Side-chain swaps in a nanobody against a DinB family protein

The surface covered by this nanobody, on a DinB family protein from Mucilaginibacter, was built mostly from helices and neighboring loops. It combined hydrophobic leucine, valine and tryptophan side chains with histidines, other polar groups and scattered charges. The binder was a 123-residue VHH, and residues are numbered sequentially along each chain rather than by an antibody scheme. Every structure and binding outcome here came from computation, not experiment.

Target sequence: MNNAIDLIRQPRRFLLGMITELSLEQLNRIPAGFNNNIAWNLGHMVASQQNICYLRGGVDLKVDVAFWDLYKSGTRPEREFGADDMAIIQTLFTSTLDQLEADLTTELFDNYTPWTTRYGVAITNVHEAVQFLPFHDGLHLGVISSMKRLV

Starting nanobody: QVQLQESGGGLVQPGGSLRLSCAASGDTSNIYSVGWYRQAPGHQRELVAVKFRGRNAIYTESVKGRFTISRDNARKMVYLQMNSLKPEDTAVYYCNALVEGRYSDDDGFENYWGQGTQVTVSS

In silico complex, binder last:
């Protein structure tokens, strides 16, 4: 049993329920004091999983490069995200976790490149990366929860 | 840090060719990927091509077979060869580098951008 995957999957199910209560206008709104919006943060949770696990692992992205490019670290919303964008994010919330869980049973990530997070936690292999993901997702869930109160 | 400077843009007729160059300077040893993006007036910036270290290049559908990204590590240069140019390729073209940091504020990578070079394909 991979408890870290459950700690990602269950909060993502919660977020999927939460975003059905919000309009596209609300999802795109950049609240005062922020540089991005709820939609970007949702996509970023998917894109960052790809960076942390797959790219650091020396492995090809498991999402379209165009999707990854919109939401990867160091980006901001540069356009309004529509219903099609949100549908892709909703699908990928589940499918990328299913893919990661399957890939973890293989040798795909044997060449993981070590790095240290800003929080001082060293990540030296994909299993350590997976243990970090619930924390990273939690940071963005907290941001989304704060933004929701302002949109 | 990595600094990027594009050159080679200009005016060309449909069906023509241009080669864009991007000079990289600074700490270039940890560049994980290089890419070219473009932005036409009234449009968002879009990915044109990206080349990840040790992998085949990925191209947006509209340029496949016409554009080729390449990299010369010894000269610290990134190129975009653009053939069979069309009016819809008119845009400012930007060079990008994704750097694999030993430390990161987020997900282990940082992006660096050039200032852009104009490509105009006459209609």
């Amino acid at each position: 049993m991979n408890n870290a995957i459950d700690l990602i999957r269950q909060p993502r199910r919660f977020l999927l329920g939460m975003i059905t209560e919000l309009s596209l206008e609300q999802l795109n709104r950049i609240p005062a004091g922020f540089n991005n919006n709820i939609a970007w943060n949702l996509g970023h949770m998917v894109a960052s999983q790809q960076n942390i696990c797959y790219l650091r692992g020396g492995v090809d992205l498991k999402v379209d490069v165009a999707f990854w490019d919109l939401y990867k670290s160091g980006t901001r919303p540069e356009r309004e995200f529509g219903a099609d964008d949100m549908a892709i994010i909703q699908t990928l919330f589940t499918s990328t976790l299913d893919q990661l869980e399957a890939d973890l049973t293989t040798e795909l990530f044997d060449n993981y490149t070590p790095w240290t997070t800003r929080y001082g936690v060293a990540i030296t292999n994909v299993h350590e990366a997976v243990q970090f993901l619930p924390f990273h997702d939690g940071l963005h869930l907290g941001v989304i929860s704060s933004m929701k109160r302002l949109v | 840090q990595v600094q990027l400077q594009e050159s080679g843009g200009g005016l060309v007729q449909p069906g023509g060719s241009l080669r864009l160059s991007c000079a990289a300077s600074g700490d270039t040893s940890n560049i994980y990927s290089v890419g070219w993006y473009r932005q036409a007036p009234g449009h968002q910036r879009e990915l044109v091509a990206v080349k990840f270290r040790g992998r085949n290049a990925i191209y947006t559908e509209s340029v496949k077979g016409r554009f080729t990204i390449s990299r010369d590590n010894a000269r610290k240069m990134v190129y975009l060869q653009m053939n069979s140019l069309k009016p819809e390729d008119t845009a400012v073209y930007y060079c990008n580098a994704l750097v694999e940091g030993r430390y990161s504020d987020d997900d282990g990578f940082e992006n660096y951008w050039g200032q852009g070079t104009q490509v105009t394909v006459s209609s």

In the starting model, CDR3 made most of the contacts, supported by CDR2, CDR1 and a few framework residues. Each new design made one swap in the best design so far and was compared with it.

1. According to the prediction, the L98K design bound far worse than the starting nanobody. Binder L98, in CDR3, had rested against target W68, and with lysine there the complex could not be modelled reliably. A charge was probably costly where a hydrophobic side chain had covered an aromatic ring.

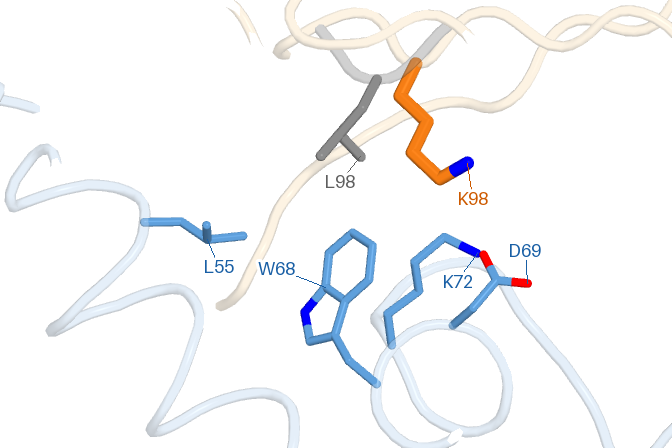
Binder swap L98K near target L55, W68, D69 and K72, with the old side chain in gray, the new one in orange and target residues in blue. Only one of the repeated predictions is pictured each time, with dashes for its possible hydrogen bonds; the text goes by what most predictions agree on, which may be fewer bonds.

2. Introducing D107S was predicted to lower binding sharply. In CDR3, binder D107 had fitted against target S48, N51 and I52 and hydrogen-bonded to N51. The serine design found no dependable placement. Serine can also form hydrogen bonds, but it may have lacked the reach or charge needed along this helix.

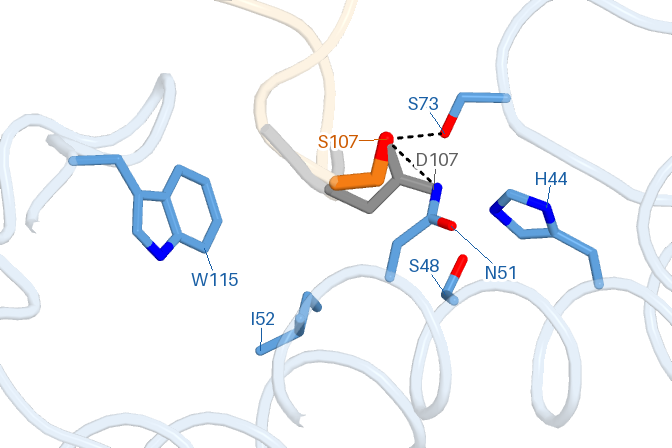
Binder swap D107S among target H44, S48, N51, I52, S73 and W115.

3. Computed against the starting nanobody, R55Y came out strongly negative for binding. Binder R55, in CDR2, had lain along target G58 and V59, hydrogen-bonding to the G58 backbone and forming a salt bridge with target D60. Tyrosine cannot supply that charge pairing, which might explain why the binding geometry became uncertain.

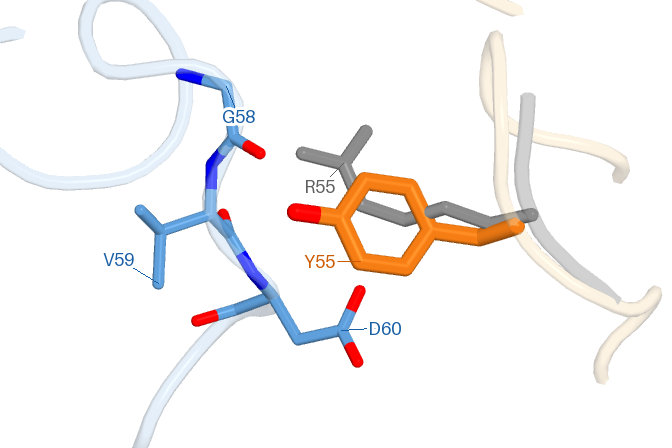
Binder swap R55Y, overlaid on the earlier design's pose, with target G58, V59 and D60.

4. The R55P design looked like a much worse binder than the starting nanobody in the model. It too lacked a trustworthy arrangement on the target. Proline removed the charge that had paired with target D60, as tyrosine had, and its ring may also have constrained CDR2 unfavorably.

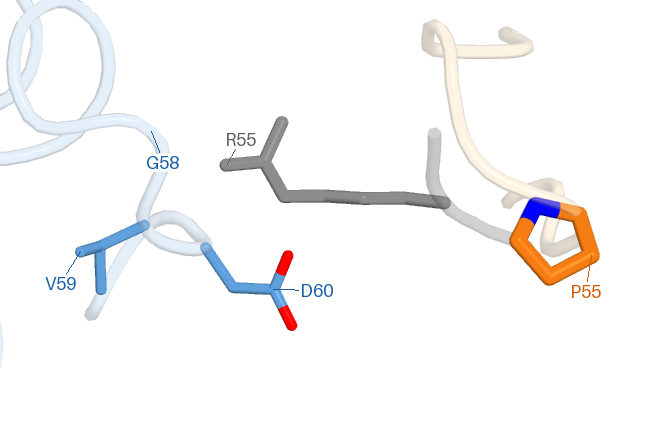
Binder swap R55P, overlaid on the earlier design's pose, with target G58, V59 and D60.

5. The prediction had the G108P design binding far more weakly than the starting nanobody. Binder G108, in CDR3, had used its backbone to hydrogen-bond to target R56, and no clear binding mode emerged with proline. Glycine allows backbone angles that proline forbids, so the swap plausibly distorted the loop.

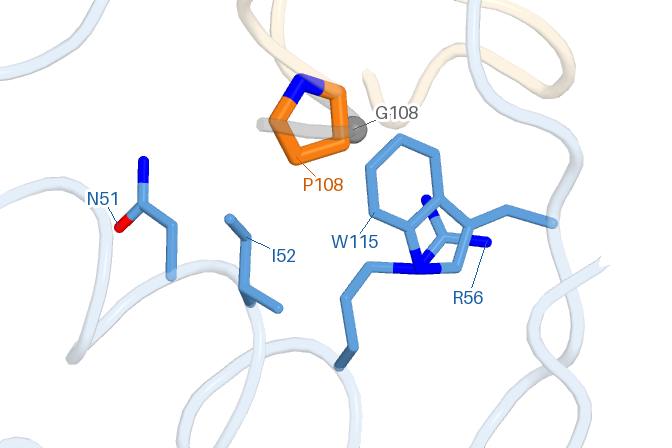
Binder swap G108P, overlaid on the earlier design's pose, with target N51, I52, R56 and W115.

6. Introducing N111H greatly reduced predicted binding. Binder N111, near the end of CDR3, had hydrogen-bonded to the backbone of target S73. The histidine design could not be placed with confidence, perhaps because a bulkier ring did not fit where the amide had. The starting nanobody remained the best design so far.

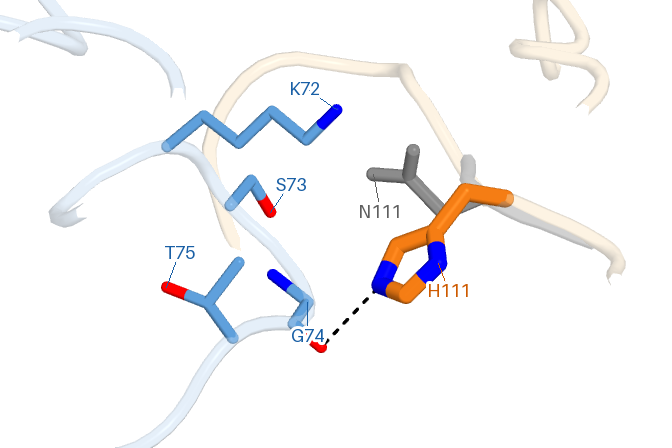
Binder swap N111H beside target K72, S73, G74 and T75.

7. Computed against the starting nanobody, I58W came out strongly positive for binding. At this CDR2 position, both isoleucine and tryptophan touched target V65. Elsewhere, binder F52 gained contact with that valine and binder D106 gained a hydrogen bond to target H140, while binder Y32 lost its hydrogen bond to the target L55 backbone and binder L47 parted from the valine. The broad ring probably covered this hydrophobic spot better and adjusted how the nanobody sat. I58W was carried forward.

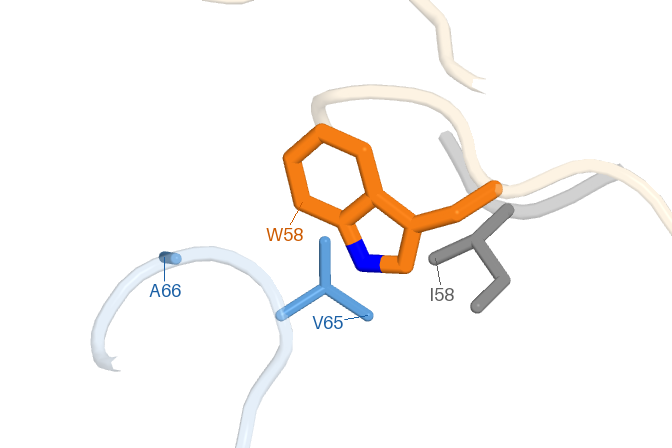
Binder swap I58W beside target V65 and A66.

8. The F109Y design looked, in the model, like a far poorer binder than the I58W design. Binder F109, in CDR3, had nestled among target N51, L55 and R56, and tyrosine left the complex poorly defined. The only addition was a hydroxyl, which suggested that the site lacked room or a bonding partner for it.

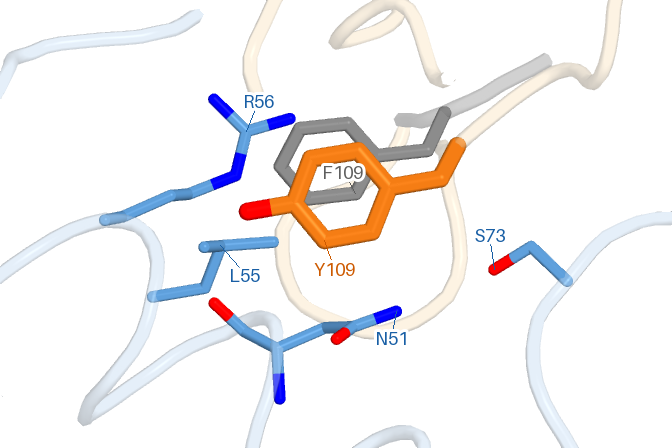
Binder swap F109Y, overlaid on the earlier design's pose, with target N51, L55, R56 and S73.

9. According to the prediction, the F52R design bound about as well as the best design so far. In CDR2, binder F52 had contacted target L55, L61, V65 and W68. Arginine kept only W68 but added a salt bridge to target D60. Other contacts shifted too: binder G101 and R102 gained backbone hydrogen bonds to target R56 and T116, respectively, while binder Q44 lost one to the target E78 backbone. Polar gains apparently offset the lost hydrophobic packing, and the swap was not kept.

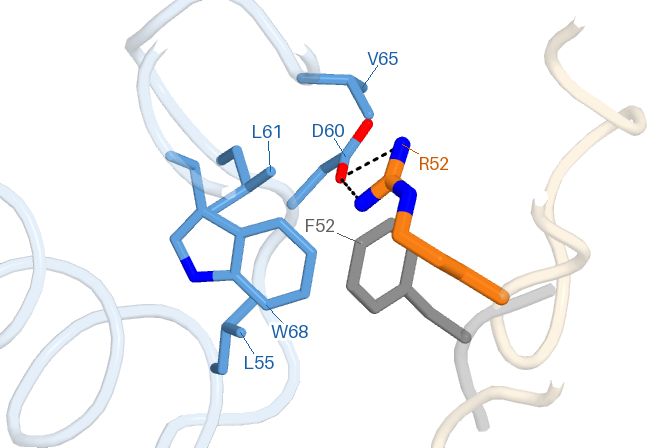
Binder swap F52R among target L55, D60, L61, V65 and W68.

10. Introducing D106A caused a large drop in computed binding. Binder D106, in CDR3, had leaned on target H136 and hydrogen-bonded to both it and target H140. Alanine held no consistent contact with the target. The carboxylate seemed to anchor the loop to these histidines, a job that a methyl group cannot do.

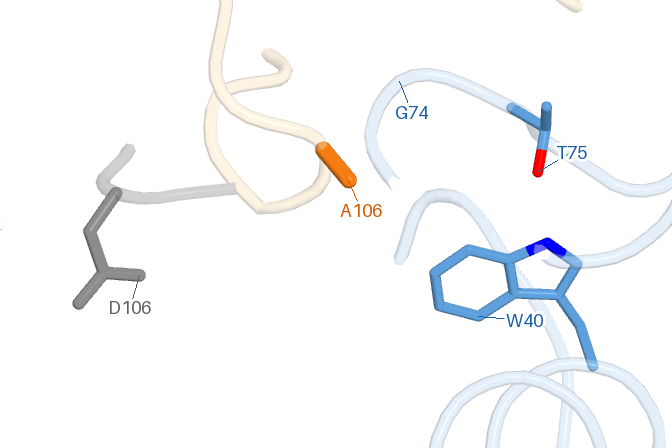
Binder swap D106A, with the earlier binder overlaid on the new pose and target W40, G74 and T75 drawn.

11. Computed against the best design so far, W58M was heavily negative for binding. Methionine still reached target V65 from CDR2, but binder F52 lost that valine, binder L98 lost target W68, and the backbone of binder D107 lost its hydrogen bond to target R56. Binder Y32 and L47 regained their original contacts. This partial return to the starting arrangement suggested that tryptophan's size and flat shape mattered more than simply touching the valine.

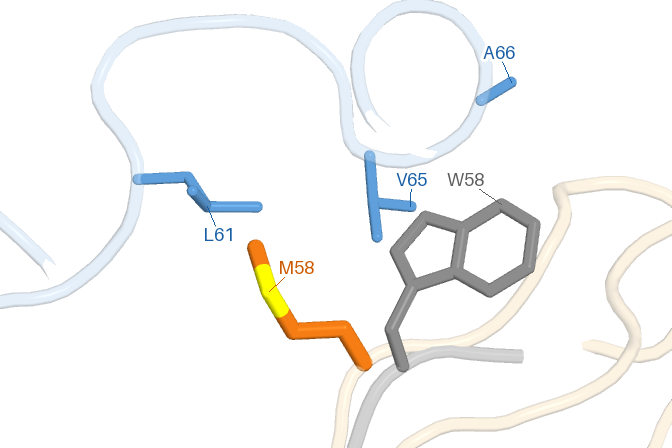
Binder swap W58M near target L61, V65 and A66.

12. The S104A design looked like a better binder than the best design so far in the prediction. At this CDR3 position, serine and alanine alike only grazed target R118, and the one gain was a contact between binder E100 and target R56. The local contacts did not explain the improvement, although an effect on loop shape was possible. S104A was kept alongside I58W.

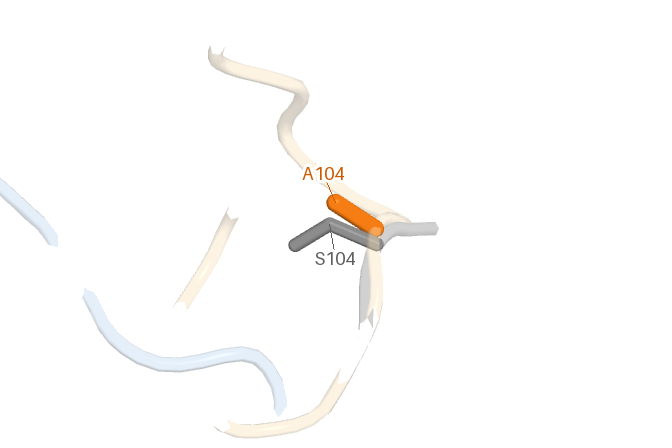
Binder swap S104A, with no target residue near enough to be drawn.

13. According to the prediction, the L98Y design bound better than I58W/S104A. Leucine had touched only target W68. Tyrosine retained that contact, extended to target L55, K72 and S73, and hydrogen-bonded to target N51 and to both the side chain and backbone of S73. Binder N111 moved its hydrogen bond from the backbone of target S73 to that of G74, and binder G108 lost its bond to target R56. An uncharged ring with a polar tip probably suited this mixed surface in a way lysine had not. L98Y joined the retained swaps.

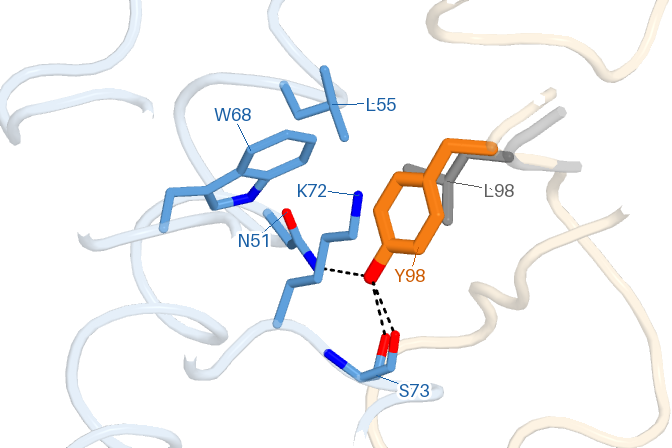
Binder swap L98Y among target N51, L55, W68, K72 and S73.

14. Introducing N56S left predicted binding essentially intact. Binder N56, in CDR2, had hydrogen-bonded to target D60, whereas serine made no lasting contact. That bond appeared to contribute little, as often happens when water can satisfy the same polar groups. The swap was not adopted.

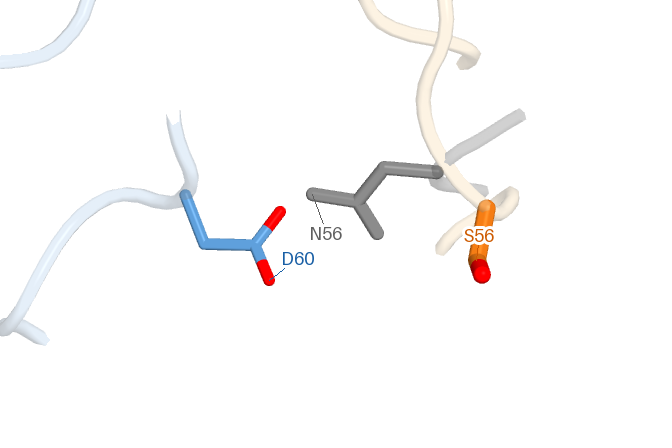
Binder swap N56S beside target D60.

15. Computed against the best design so far, Y98S proved strongly negative for binding. Serine kept none of the tyrosine's contacts. Binder F52 also lost target V65, and binder D107 and N111 lost hydrogen bonds to target R56 and G74, respectively, although binder D105 gained one to target S73. A hydroxyl was apparently of little use without the ring that filled the space and carried it to its partners.

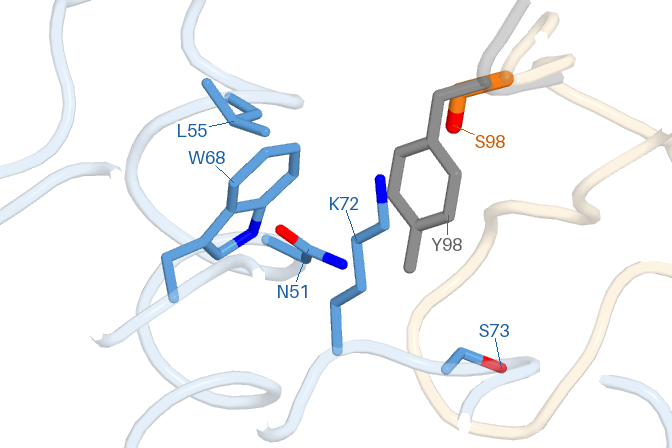
Binder swap Y98S among target N51, L55, W68, K72 and S73.

16. The F109Y design, this time built on I58W/S104A/L98Y, looked like a worse binder than its parent in the model. Tyrosine still sat against target N51, L55 and R56, but this position's backbone hydrogen bond to target S73 disappeared. Binder Y98 also lost its close fit against that serine, and binder D107 lost its backbone bond to target R56. The extra hydroxyl may have nudged CDR3 out of place, consistent with the larger penalty seen earlier.

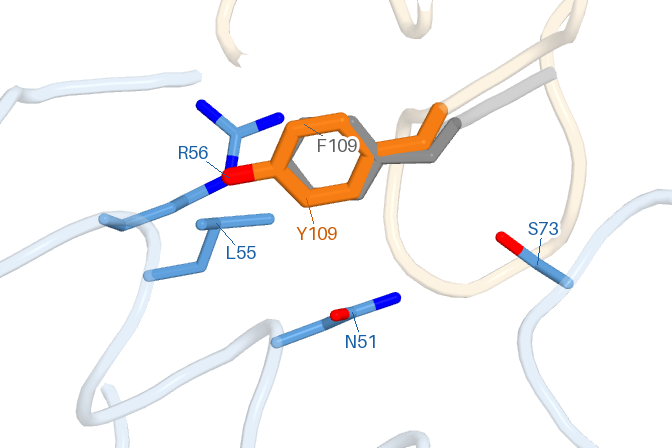
Binder swap F109Y near target N51, L55, R56 and S73.

17. According to the prediction, the E100D design bound much like the best design so far. Binder E100, in CDR3, had lain against target R56 and formed a salt bridge with it. The shorter aspartate kept the bridge without the packing, and binder Q44 gained a contact with target E78. Either acid seemed adequate, and glutamate stayed.

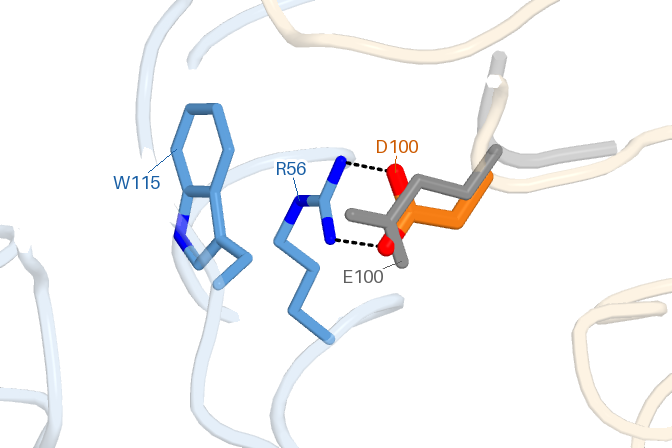
Binder swap E100D near target R56 and W115.

The best design overall was I58W/L98Y/S104A. It was predicted to bind far better than the starting nanobody, and its interface was modelled with confidence.

Final nanobody: QVQLQESGGGLVQPGGSLRLSCAASGDTSNIYSVGWYRQAPGHQRELVAVKFRGRNAWYTESVKGRFTISRDNARKMVYLQMNSLKPEDTAVYYCNAYVEGRYADDDGFENYWGQGTQVTVSS

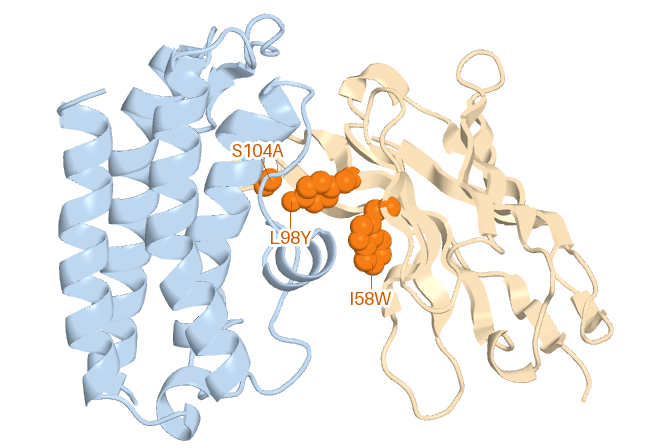
The whole final complex, with the target in pale blue, the binder in pale orange and the I58W/L98Y/S104A side chains as orange spheres.

For this target, the predictions favored large aromatic side chains at two binder positions. Tryptophan at 58, over target V65 and A66, outperformed isoleucine and methionine. Tyrosine at 98 combined contact with target L55 and W68 with hydrogen bonds to target N51 and S73. The predictions also favored keeping binder D106 for target H44, H136 and H140, binder D107 for target S48 and N51, and binder F109 against target N51, L55 and R56. Alanine was preferred to serine at binder position 104, for no clear structural reason.

There was latitude for arginine at binder position 52, serine at 56 or aspartate at 100, each tried alone. The binder swaps to avoid, by these predictions, were lysine or serine at 98, removal of either aspartate at 106 or 107, and an added hydroxyl at 109. In the starting nanobody, the only setting where they were tried, the predictions also went against tyrosine or proline for R55, proline for G108 and histidine for N111.